# Minibinder design against FlaI

The target is the flagellar rod protein FlaI from Pseudoalteromonas, possibly a single domain of it.

Target sequence: MSGELDKLADYLEDLEAHCVAGELDKAETTLSKLDVSLRSIFSNTALNLSEQQVQYLQNCYTNIVDLNAKLQMQKADVTSQLSKHMGNQKKINAYKSI

Starting binder sequence: NKLKKLKEVVEFVDELIEEIEEEIEEVEESEGISKTINLLAAILLGIGFLIINFALLKIDNSEDEDEDVEEEKKKLEEKKDKAKKIAEKIKSQ

Backbone model:
């Protein structure tokens, strides 16, 4: 029971590592394990979690939000660099056309 | 290869979202189901959102303009929007 909760942090660490490493297959597997574990927790004991266990889960949520923010920043950085190059190219082409 | 893996991610995320929606509907019908169950659902949606964002990041880095890749990218964006709406609904409870 509490062993399933302890595994959530381990799965999240694995998921983070797989996402950073670009390992989509392993990330999908880890997400599937999280789904099974969370559904098991819902079915068995979710209504009787201690305050300590609730704070543990809130911390897990915060870590997930932080990881999503990091990925969004990486995506935004790549998009910004591409847009910057395309913008400069448009200016150069306009001058050359004259 | 990348397109095949993206399609597998889309399908997996679809199944995940459906399972979460079913659990949330059961919680809403019961009324008074604890904030703990909503927190667990939000965590799982956050993980799904993470997988979607990572897949989109990999597509953007490839500079691929293949029509099939663009179609899968659009599907992922739609699922991201759906997951976001569900997460906002859970947080408002």
């Amino acid at each position: 029971m509490s062993g399933e909760l302890d595994k959530l942090a381990d799965y999240l660490e694995d998921l983070e590592a797989h996402c950073v490493a670009g390992e989509l297959d392993k990330a999908e597997t880890t997400l599937s394990k999280l789904d099974v574990s969370l559904r098991s927790i819902f079915s068995n004991t979710a209504l009787n979690l201690s305050e300590q266990q609730v704070q543990y889960l809130q911390n897990c949520y915060t870590n997930i939000v932080d990881l999503n923010a990091k990925l969004q920043m990486q995506k935004a950085d790549v998009t910004s660099q591409l847009s910057k190059h395309m913008g400069n190219q448009k200016k150069i082409n306009a001058y050359k056309s004259i | 290869n990348k397109l095949k893996k993206l399609k597998e991610v889309v399908e997996f995320v679809d199944e995940l979202i459906e399972e979460i929606e079913e659990e949330i509907e059961e919680v809403e019908e019961s009324e008074g189901i604890s904030k703990t169950i909503n927190l667990l659902a939000a965590i799982l949606l956050g993980i799904g959102f993470l997988i979607i964002n990572f897949a989109l990041l990999k597509i953007d880095n490839s500079e691929d303009e293949d029509e099939d890749v663009e179609e899968e990218k659009k599907k992922l964006e739609e699922k991201k929007d759906k997951a976001k709406k569900i997460a906002e609904k859970i947080k408002s409870q």

Every structure and binding outcome here comes from prediction, and none has been measured.

## 1. L16I+L40V+L50V+L57Q

Binder Leu16, on helix 1, grazes target Asp35. On helix 2, Leu40 meets target Phe42 and Leu57, Leu50 meets Leu67 and Asn68, and the binder's own Leu57 meets Gln74 and Lys75. Predicted affinity decreases, and the variant cannot be placed reliably. Shortening two interface leucines and making another polar probably weakens the packing, though no single mutation can be blamed.

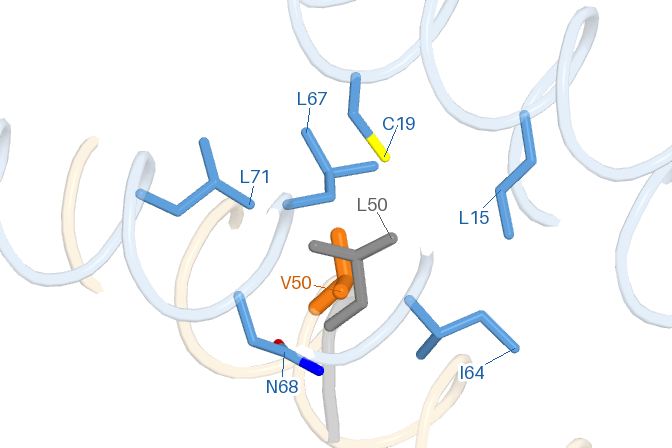
L50V overlaid on the earlier pose near target Ile64, Leu67 and Asn68, with the old side chain gray, the new one orange and target residues blue. Dashes in these pictures mark polar contacts in a single prediction; only those that persist from model to model count as bonds in the text.

## 2. K5E+F12I+G46L+F54M

On binder helix 1, Lys5 forms a salt bridge with target Asp25, while Phe12 has no stable partner. On helix 2, the Gly46 backbone hydrogen-bonds to target Asn68, and Phe54 rests against Cys19 and Leu24. The score is essentially unchanged, so the starting design remains the current lead.

Binder Leu46 reaches target Tyr61 and Ile64, and Met54 lies among Leu24, Ala27, Glu28 and Leu71. The salt bridge disappears, as do the backbone bonds from binder positions 46 and 50 to Asn68. Added packing may offset these losses.

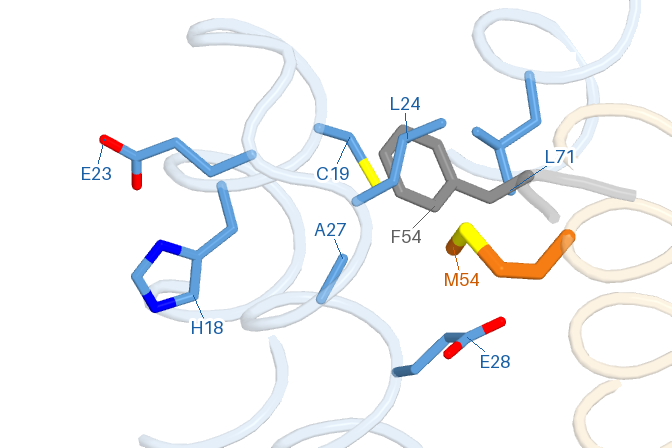
F54M beside target Cys19, Leu24, Ala27, Glu28 and Leu71.

## 3. L16F+L39Y+G46E+I51V

Binder Leu16 sits at the edge of target Asp35. Along helix 2, Leu39 contacts target Leu57 and Gln58, Gly46 bonds to Asn68, and Ile51 contacts Leu31. The calculation disfavors the combination and leaves its pose uncertain. Crowding by the aromatic rings, a charge near hydrophobic target residues and reduced cover of Leu31 are all plausible causes.

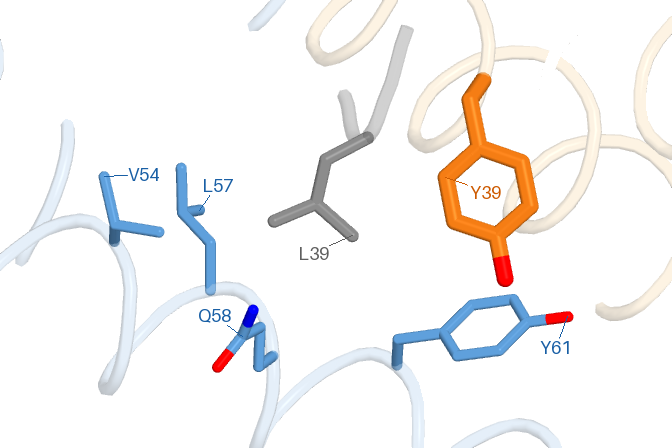
L39Y overlaid on the earlier pose near target Val54, Leu57, Gln58 and Tyr61.

## 4. L16V+L40I+N53L+K80F

Binder Leu16 brushes target Asp35, Leu40 lies against Phe42 and Leu57, and Asn53 hydrogen-bonds to Asn68. Binder Lys80, on helix 3, sits near the like charge of target Lys75. The result is a predicted loss, with no dependable pose. Leucine cannot make the side-chain hydrogen bond of Asn53, and this or the altered shapes at 16 and 40 may outweigh any relief of repulsion.

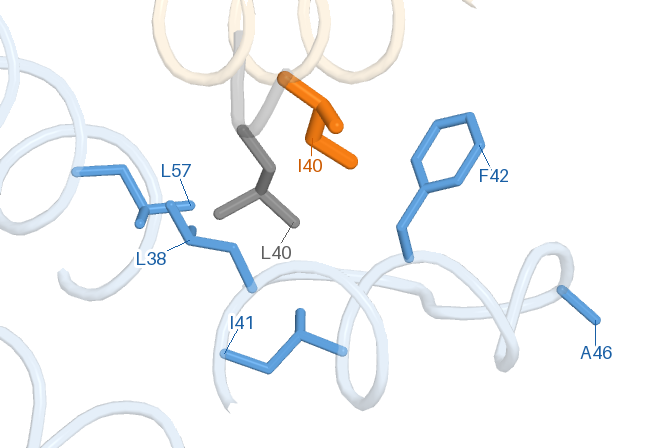
L40I among target Leu38, Ile41, Phe42, Ala46 and Leu57.

## 5. K58N

Binder Lys58, late in helix 2, leans against target Leu24. Asparagine is inferior by the score, and the binder's placement becomes unclear. Lysine's long carbon stem can cover a leucine, which a short polar side chain probably cannot. Asparagine is also a poorer helix former.

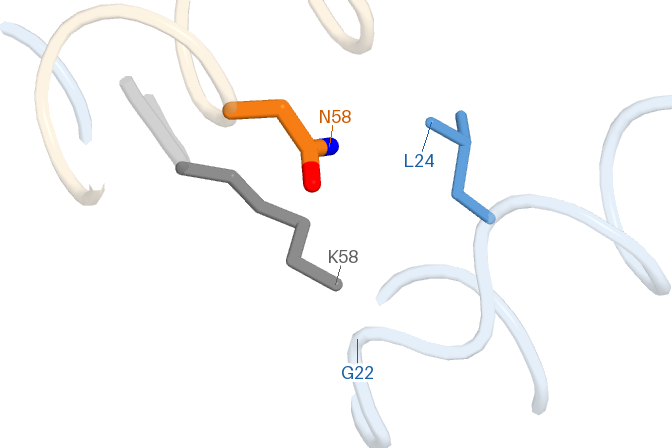
K58N beside target Gly22 and Leu24.

## 6. F54H

Binder Phe54 contacts target Cys19 and Leu24. With histidine, predicted affinity decreases and no trustworthy complex emerges. The likely problem is polarity, since the ring nitrogens need hydrogen-bond partners that this largely hydrophobic patch is ill equipped to supply.

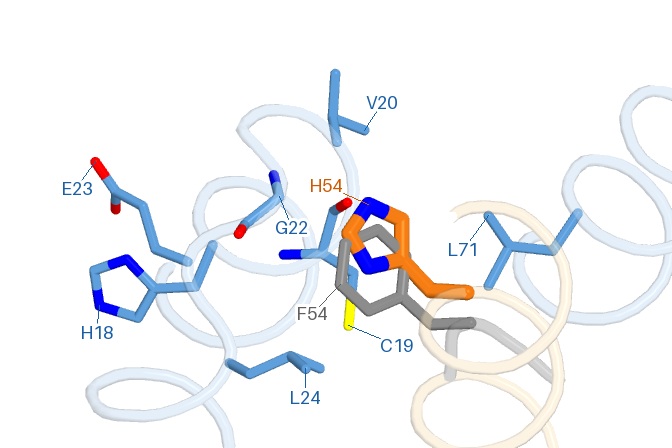
F54H overlaid on the earlier pose near target Cys19, Leu24 and Leu71.

## 7. I47L

Binder Ile47, midway along helix 2, touches target Leu34 and Ile64. The calculation has no real preference between the isomers, and isoleucine stays. Leu47 keeps target Leu34 and trades Ile64 for Asp35 and Leu38, suggesting that this site accepts more than one aliphatic shape.

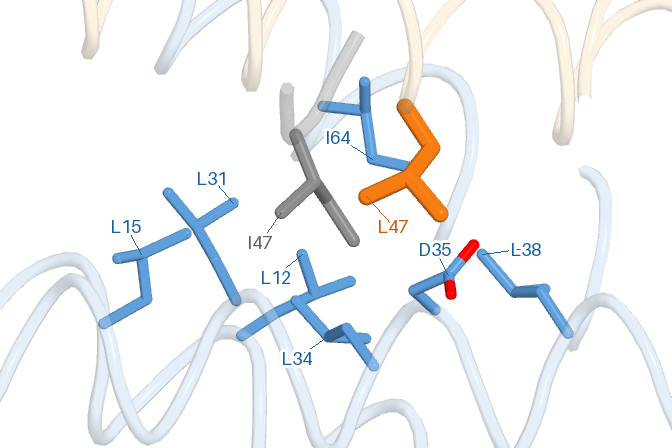
I47L among target Leu31, Leu34, Asp35, Leu38 and Ile64.

## 8. E19N

Binder Glu19, on helix 1, makes only glancing contact with target Arg39. The score hardly moves, and the mutation is not kept. The variant's pose is unreliable, however, so this is weak evidence that the charge is dispensable.

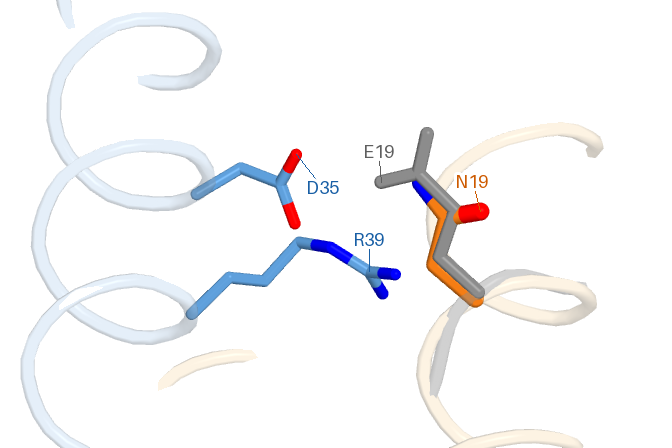
E19N overlaid on the earlier pose near target Asp35 and Arg39.

## 9. I43A

Binder Ile43, on helix 2, nestles against target Leu57 and Tyr61. Alanine brings a predicted loss and an unresolved binding mode. Although it suits a helix, its methyl group probably leaves empty space between these large target side chains.

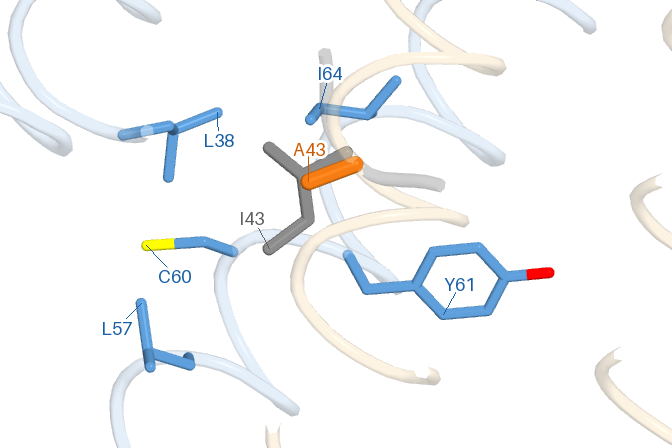
I43A among target Leu38, Leu57, Cys60, Tyr61 and Ile64.

## 10. F54I

This step again replaces binder Phe54, the partner of target Cys19 and Leu24. Predicted affinity increases, and the variant becomes the current lead.

Ile54 contacts a different set of target residues: Glu28, Leu31 and Leu71. Binder Leu50 also gains target Leu31, while binder Lys58 adds a salt bridge to Asp25 and contact with Glu28. A compact hydrophobic side chain seems to let this stretch of helix settle better than either ring does. Methionine reached some of the same residues in step 2, but other mutations obscure its effect.

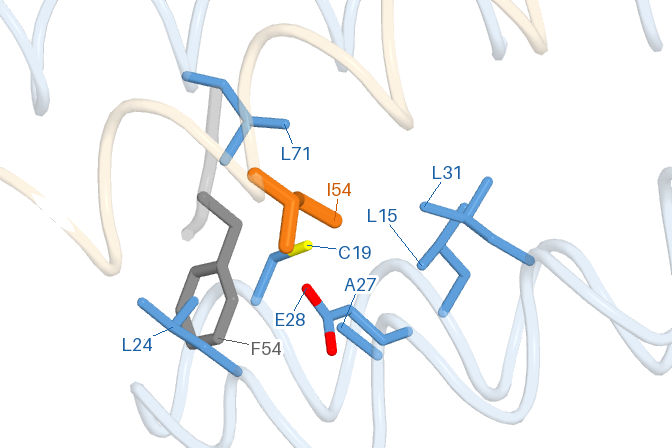
F54I amid target Cys19, Leu24, Glu28, Leu31 and Leu71.

## 11. L39V+N53H+I54F+E77Q

In the current lead, binder Leu39 contacts target Leu57 and Gln58, and Asn53 bonds to Asn68 and touches Leu71. Binder Ile54 meets target Glu28, Leu31 and Leu71, while Glu77 on helix 3 pairs with Lys75. The set is strongly disfavored by the calculation, which finds no convincing pose. Restoring Phe54 presumably undoes the previous gain, and losing the salt bridge, shortening Leu39 or disturbing the bond to target Asn68 may add to the cost.

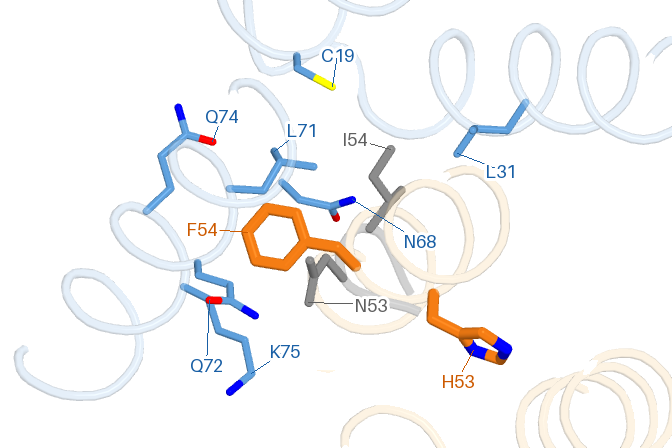
I54F and N53H overlaid on the earlier pose near target Leu31, Asn68, Leu71 and Lys75.

## 12. E15D+I43M+I47V+K58M

Binder Glu15, on helix 1, has no lasting target contact. In the current lead, Ile43 touches target Leu38, Leu57 and Tyr61, and Ile47 touches Leu31, Leu34, Leu38 and Ile64. Binder Lys58 lies against target Leu24 and Glu28, with salt bridges to Asp25 and Glu28. The variant is superior by the score, and all four mutations enter the current lead.

Met43 keeps the old partners and extends to target Cys60 and Ile64, while the smaller Val47 contacts Leu34 and Asp35. Met58 stays against target Leu24 and Glu28 without salt bridges, and Asp15 remains unengaged. Binder Leu39 gains target Tyr61, and Ile54 loses Glu28. Fuller packing at 43 is a plausible source of the gain, but is not isolated. Together with K58N, the result suggests that a long carbon chain matters more than charge at 58.

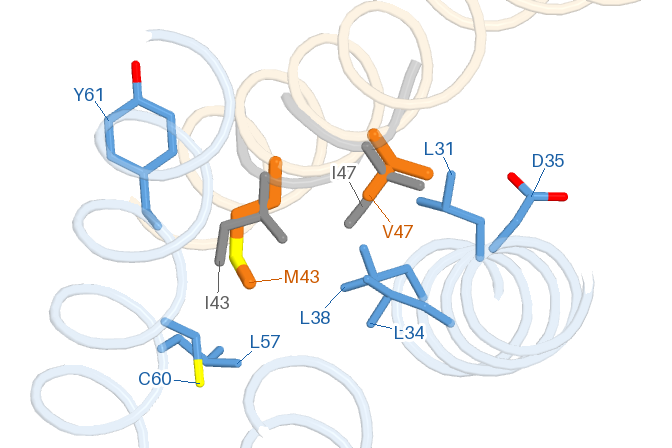
I43M and I47V against target Leu34, Asp35, Leu38, Leu57, Cys60 and Tyr61.

## 13. M43K

Binder Met43 is surrounded by target Leu38, Leu57, Cys60, Tyr61 and Ile64. Predicted affinity decreases sharply, and the complex is no longer well defined. Lysine has similar reach, but would probably bury a charge with no acidic partner. Taken with I43A, this points to a pocket that needs both bulk and hydrophobicity.

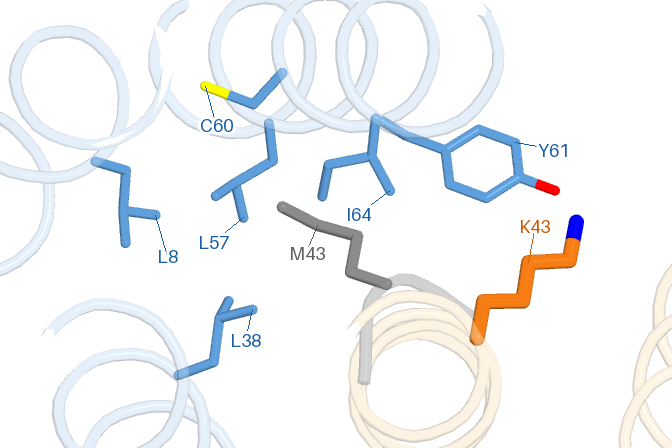
M43K overlaid on the earlier pose among target Leu38, Leu57, Cys60, Tyr61 and Ile64.

## 14. D60E

Binder Asp60, near the end of helix 2, just reaches target Lys75. There is no appreciable predicted change, and aspartate is retained. Glu60 skims target Val78, Thr79 and Leu82, while binder Met58 loses Glu28. The position appears too peripheral for the extra length to matter.

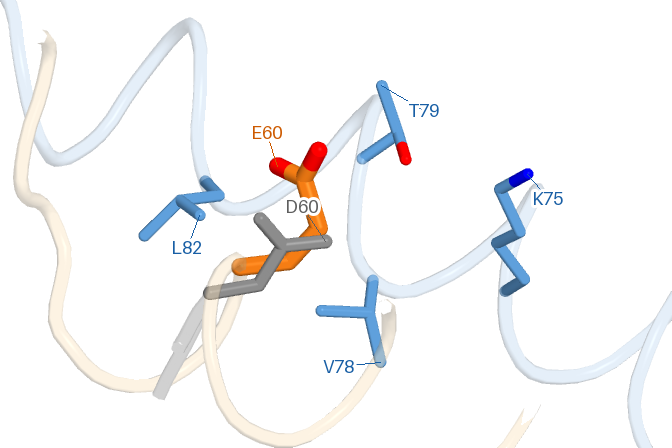
D60E near target Lys75, Val78, Thr79 and Leu82.

## 15. F49E

Binder Phe49, on helix 2, has only a faint contact with target Asn68. Glutamate gives a large predicted gain, and this variant takes over as the current lead.

Glu49 is just as marginal against Asn68. Elsewhere, binder Ile37 gains target Leu47, and binder Leu57 loses Gln74. These small shifts do not explain the size of the effect. One possibility is that replacing an exposed hydrophobic ring with a charge favors a single arrangement of the binder on the target.

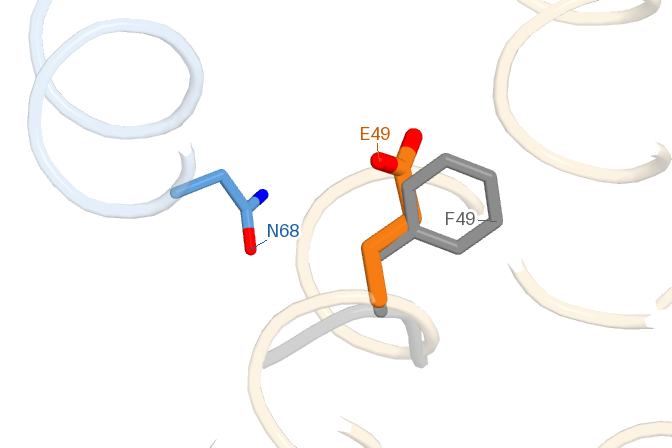
F49E beside target Asn68.

## 16. G46R

Binder Gly46 hydrogen-bonds through its backbone to target Asn68. Arginine is far inferior by the score. The binder adopts a different pose, in which Arg46 forms a salt bridge with target Glu28 and touches Leu31. A long, charged side chain probably cannot fit the original site, and the new salt bridge does not compensate. Size alone is an incomplete explanation, because leucine was accommodated in step 2 alongside other mutations.

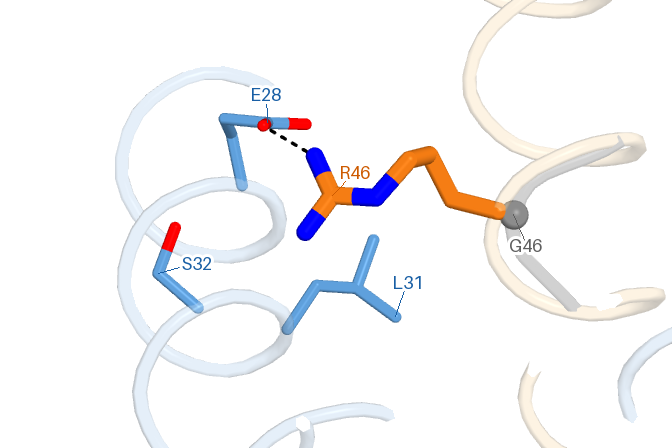
G46R near target Glu28, Leu31 and Ser32, with the old binder overlaid on the new pose.

## 17. L16Y+I20M+L39F+D60E

On binder helix 1, Leu16 now grazes target Arg39, and Ile20 contacts Phe42. On helix 2, Leu39 lies against target Leu57, Gln58 and Tyr61, while Asp60 brushes Lys75. The combination produces a large predicted loss and cannot be positioned with confidence. D60E was neutral alone on an earlier lead, so suspicion falls on the other mutations. The new rings may crowd their surroundings, or methionine may fit Phe42 less well.

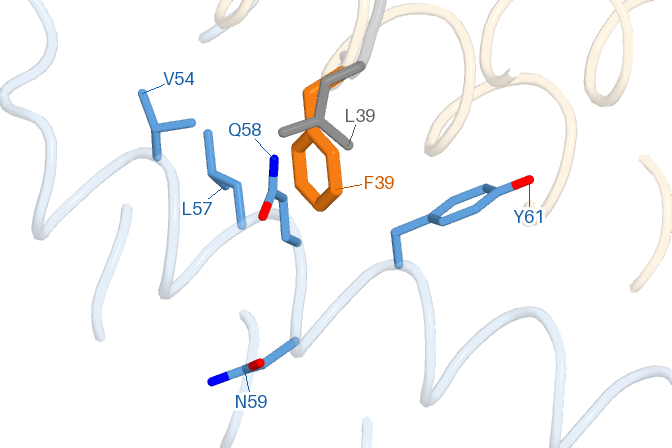
L39F overlaid on the earlier pose near target Val54, Leu57, Gln58 and Tyr61.

## The best design and what FlaI wants

The best design is the lead from step 15, carrying E15D+I43M+I47V+F49E+F54I+K58M. It is far superior to the start by the score, and its interface is predicted with confidence.

Final binder sequence: NKLKKLKEVVEFVDDLIEEIEEEIEEVEESEGISKTINLLAAMLLGVGELIINIALLMIDNSEDEDEDVEEEKKKLEEKKDKAKKIAEKIKSQ

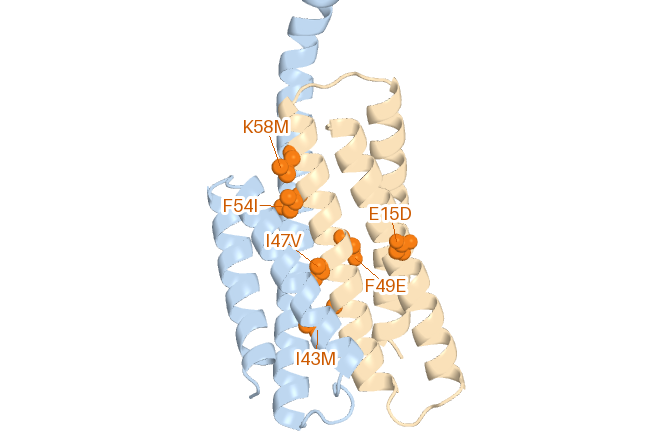
The whole final complex, with the target pale blue, the binder pale orange and side chains that differ from the start as orange spheres.

The predictions favor a helix that lays a mostly aliphatic face along FlaI's helices. On binder helix 2, Ile37, Leu40 and Leu44 gather around target Phe42, helped by Ile20 from helix 1, while Leu39 covers target Leu57 and Tyr61. Binder position 43 needs a substantial hydrophobic side chain, such as methionine, for the pocket lined by target Leu38, Leu57, Tyr61 and Ile64. Position 47 appears to tolerate several aliphatic shapes. Binder Leu50, Ile51 and Ile54 cover target Leu31, with isoleucine preferred to either ring tried at 54. Position 58 suits a long side chain that reaches target Leu24.

Polar contacts border this face. Target Asn68 hydrogen-bonds with binder Asn53 and the backbone at 46 and 50. Binder Lys5, Glu19 and Glu77 pair with target Glu28, Arg39 and Lys75, respectively, though the value of each pair is not established. At binder position 49, on the rim, the predictions strongly favor glutamate over phenylalanine.

The calculation disfavors alanine or lysine at binder position 43, arginine at 46, histidine at 54 and asparagine at 58. Every variant altering binder Leu16, Leu39 or Leu40 also scores lower, but always with other mutations present, so keeping those leucines is only a precaution.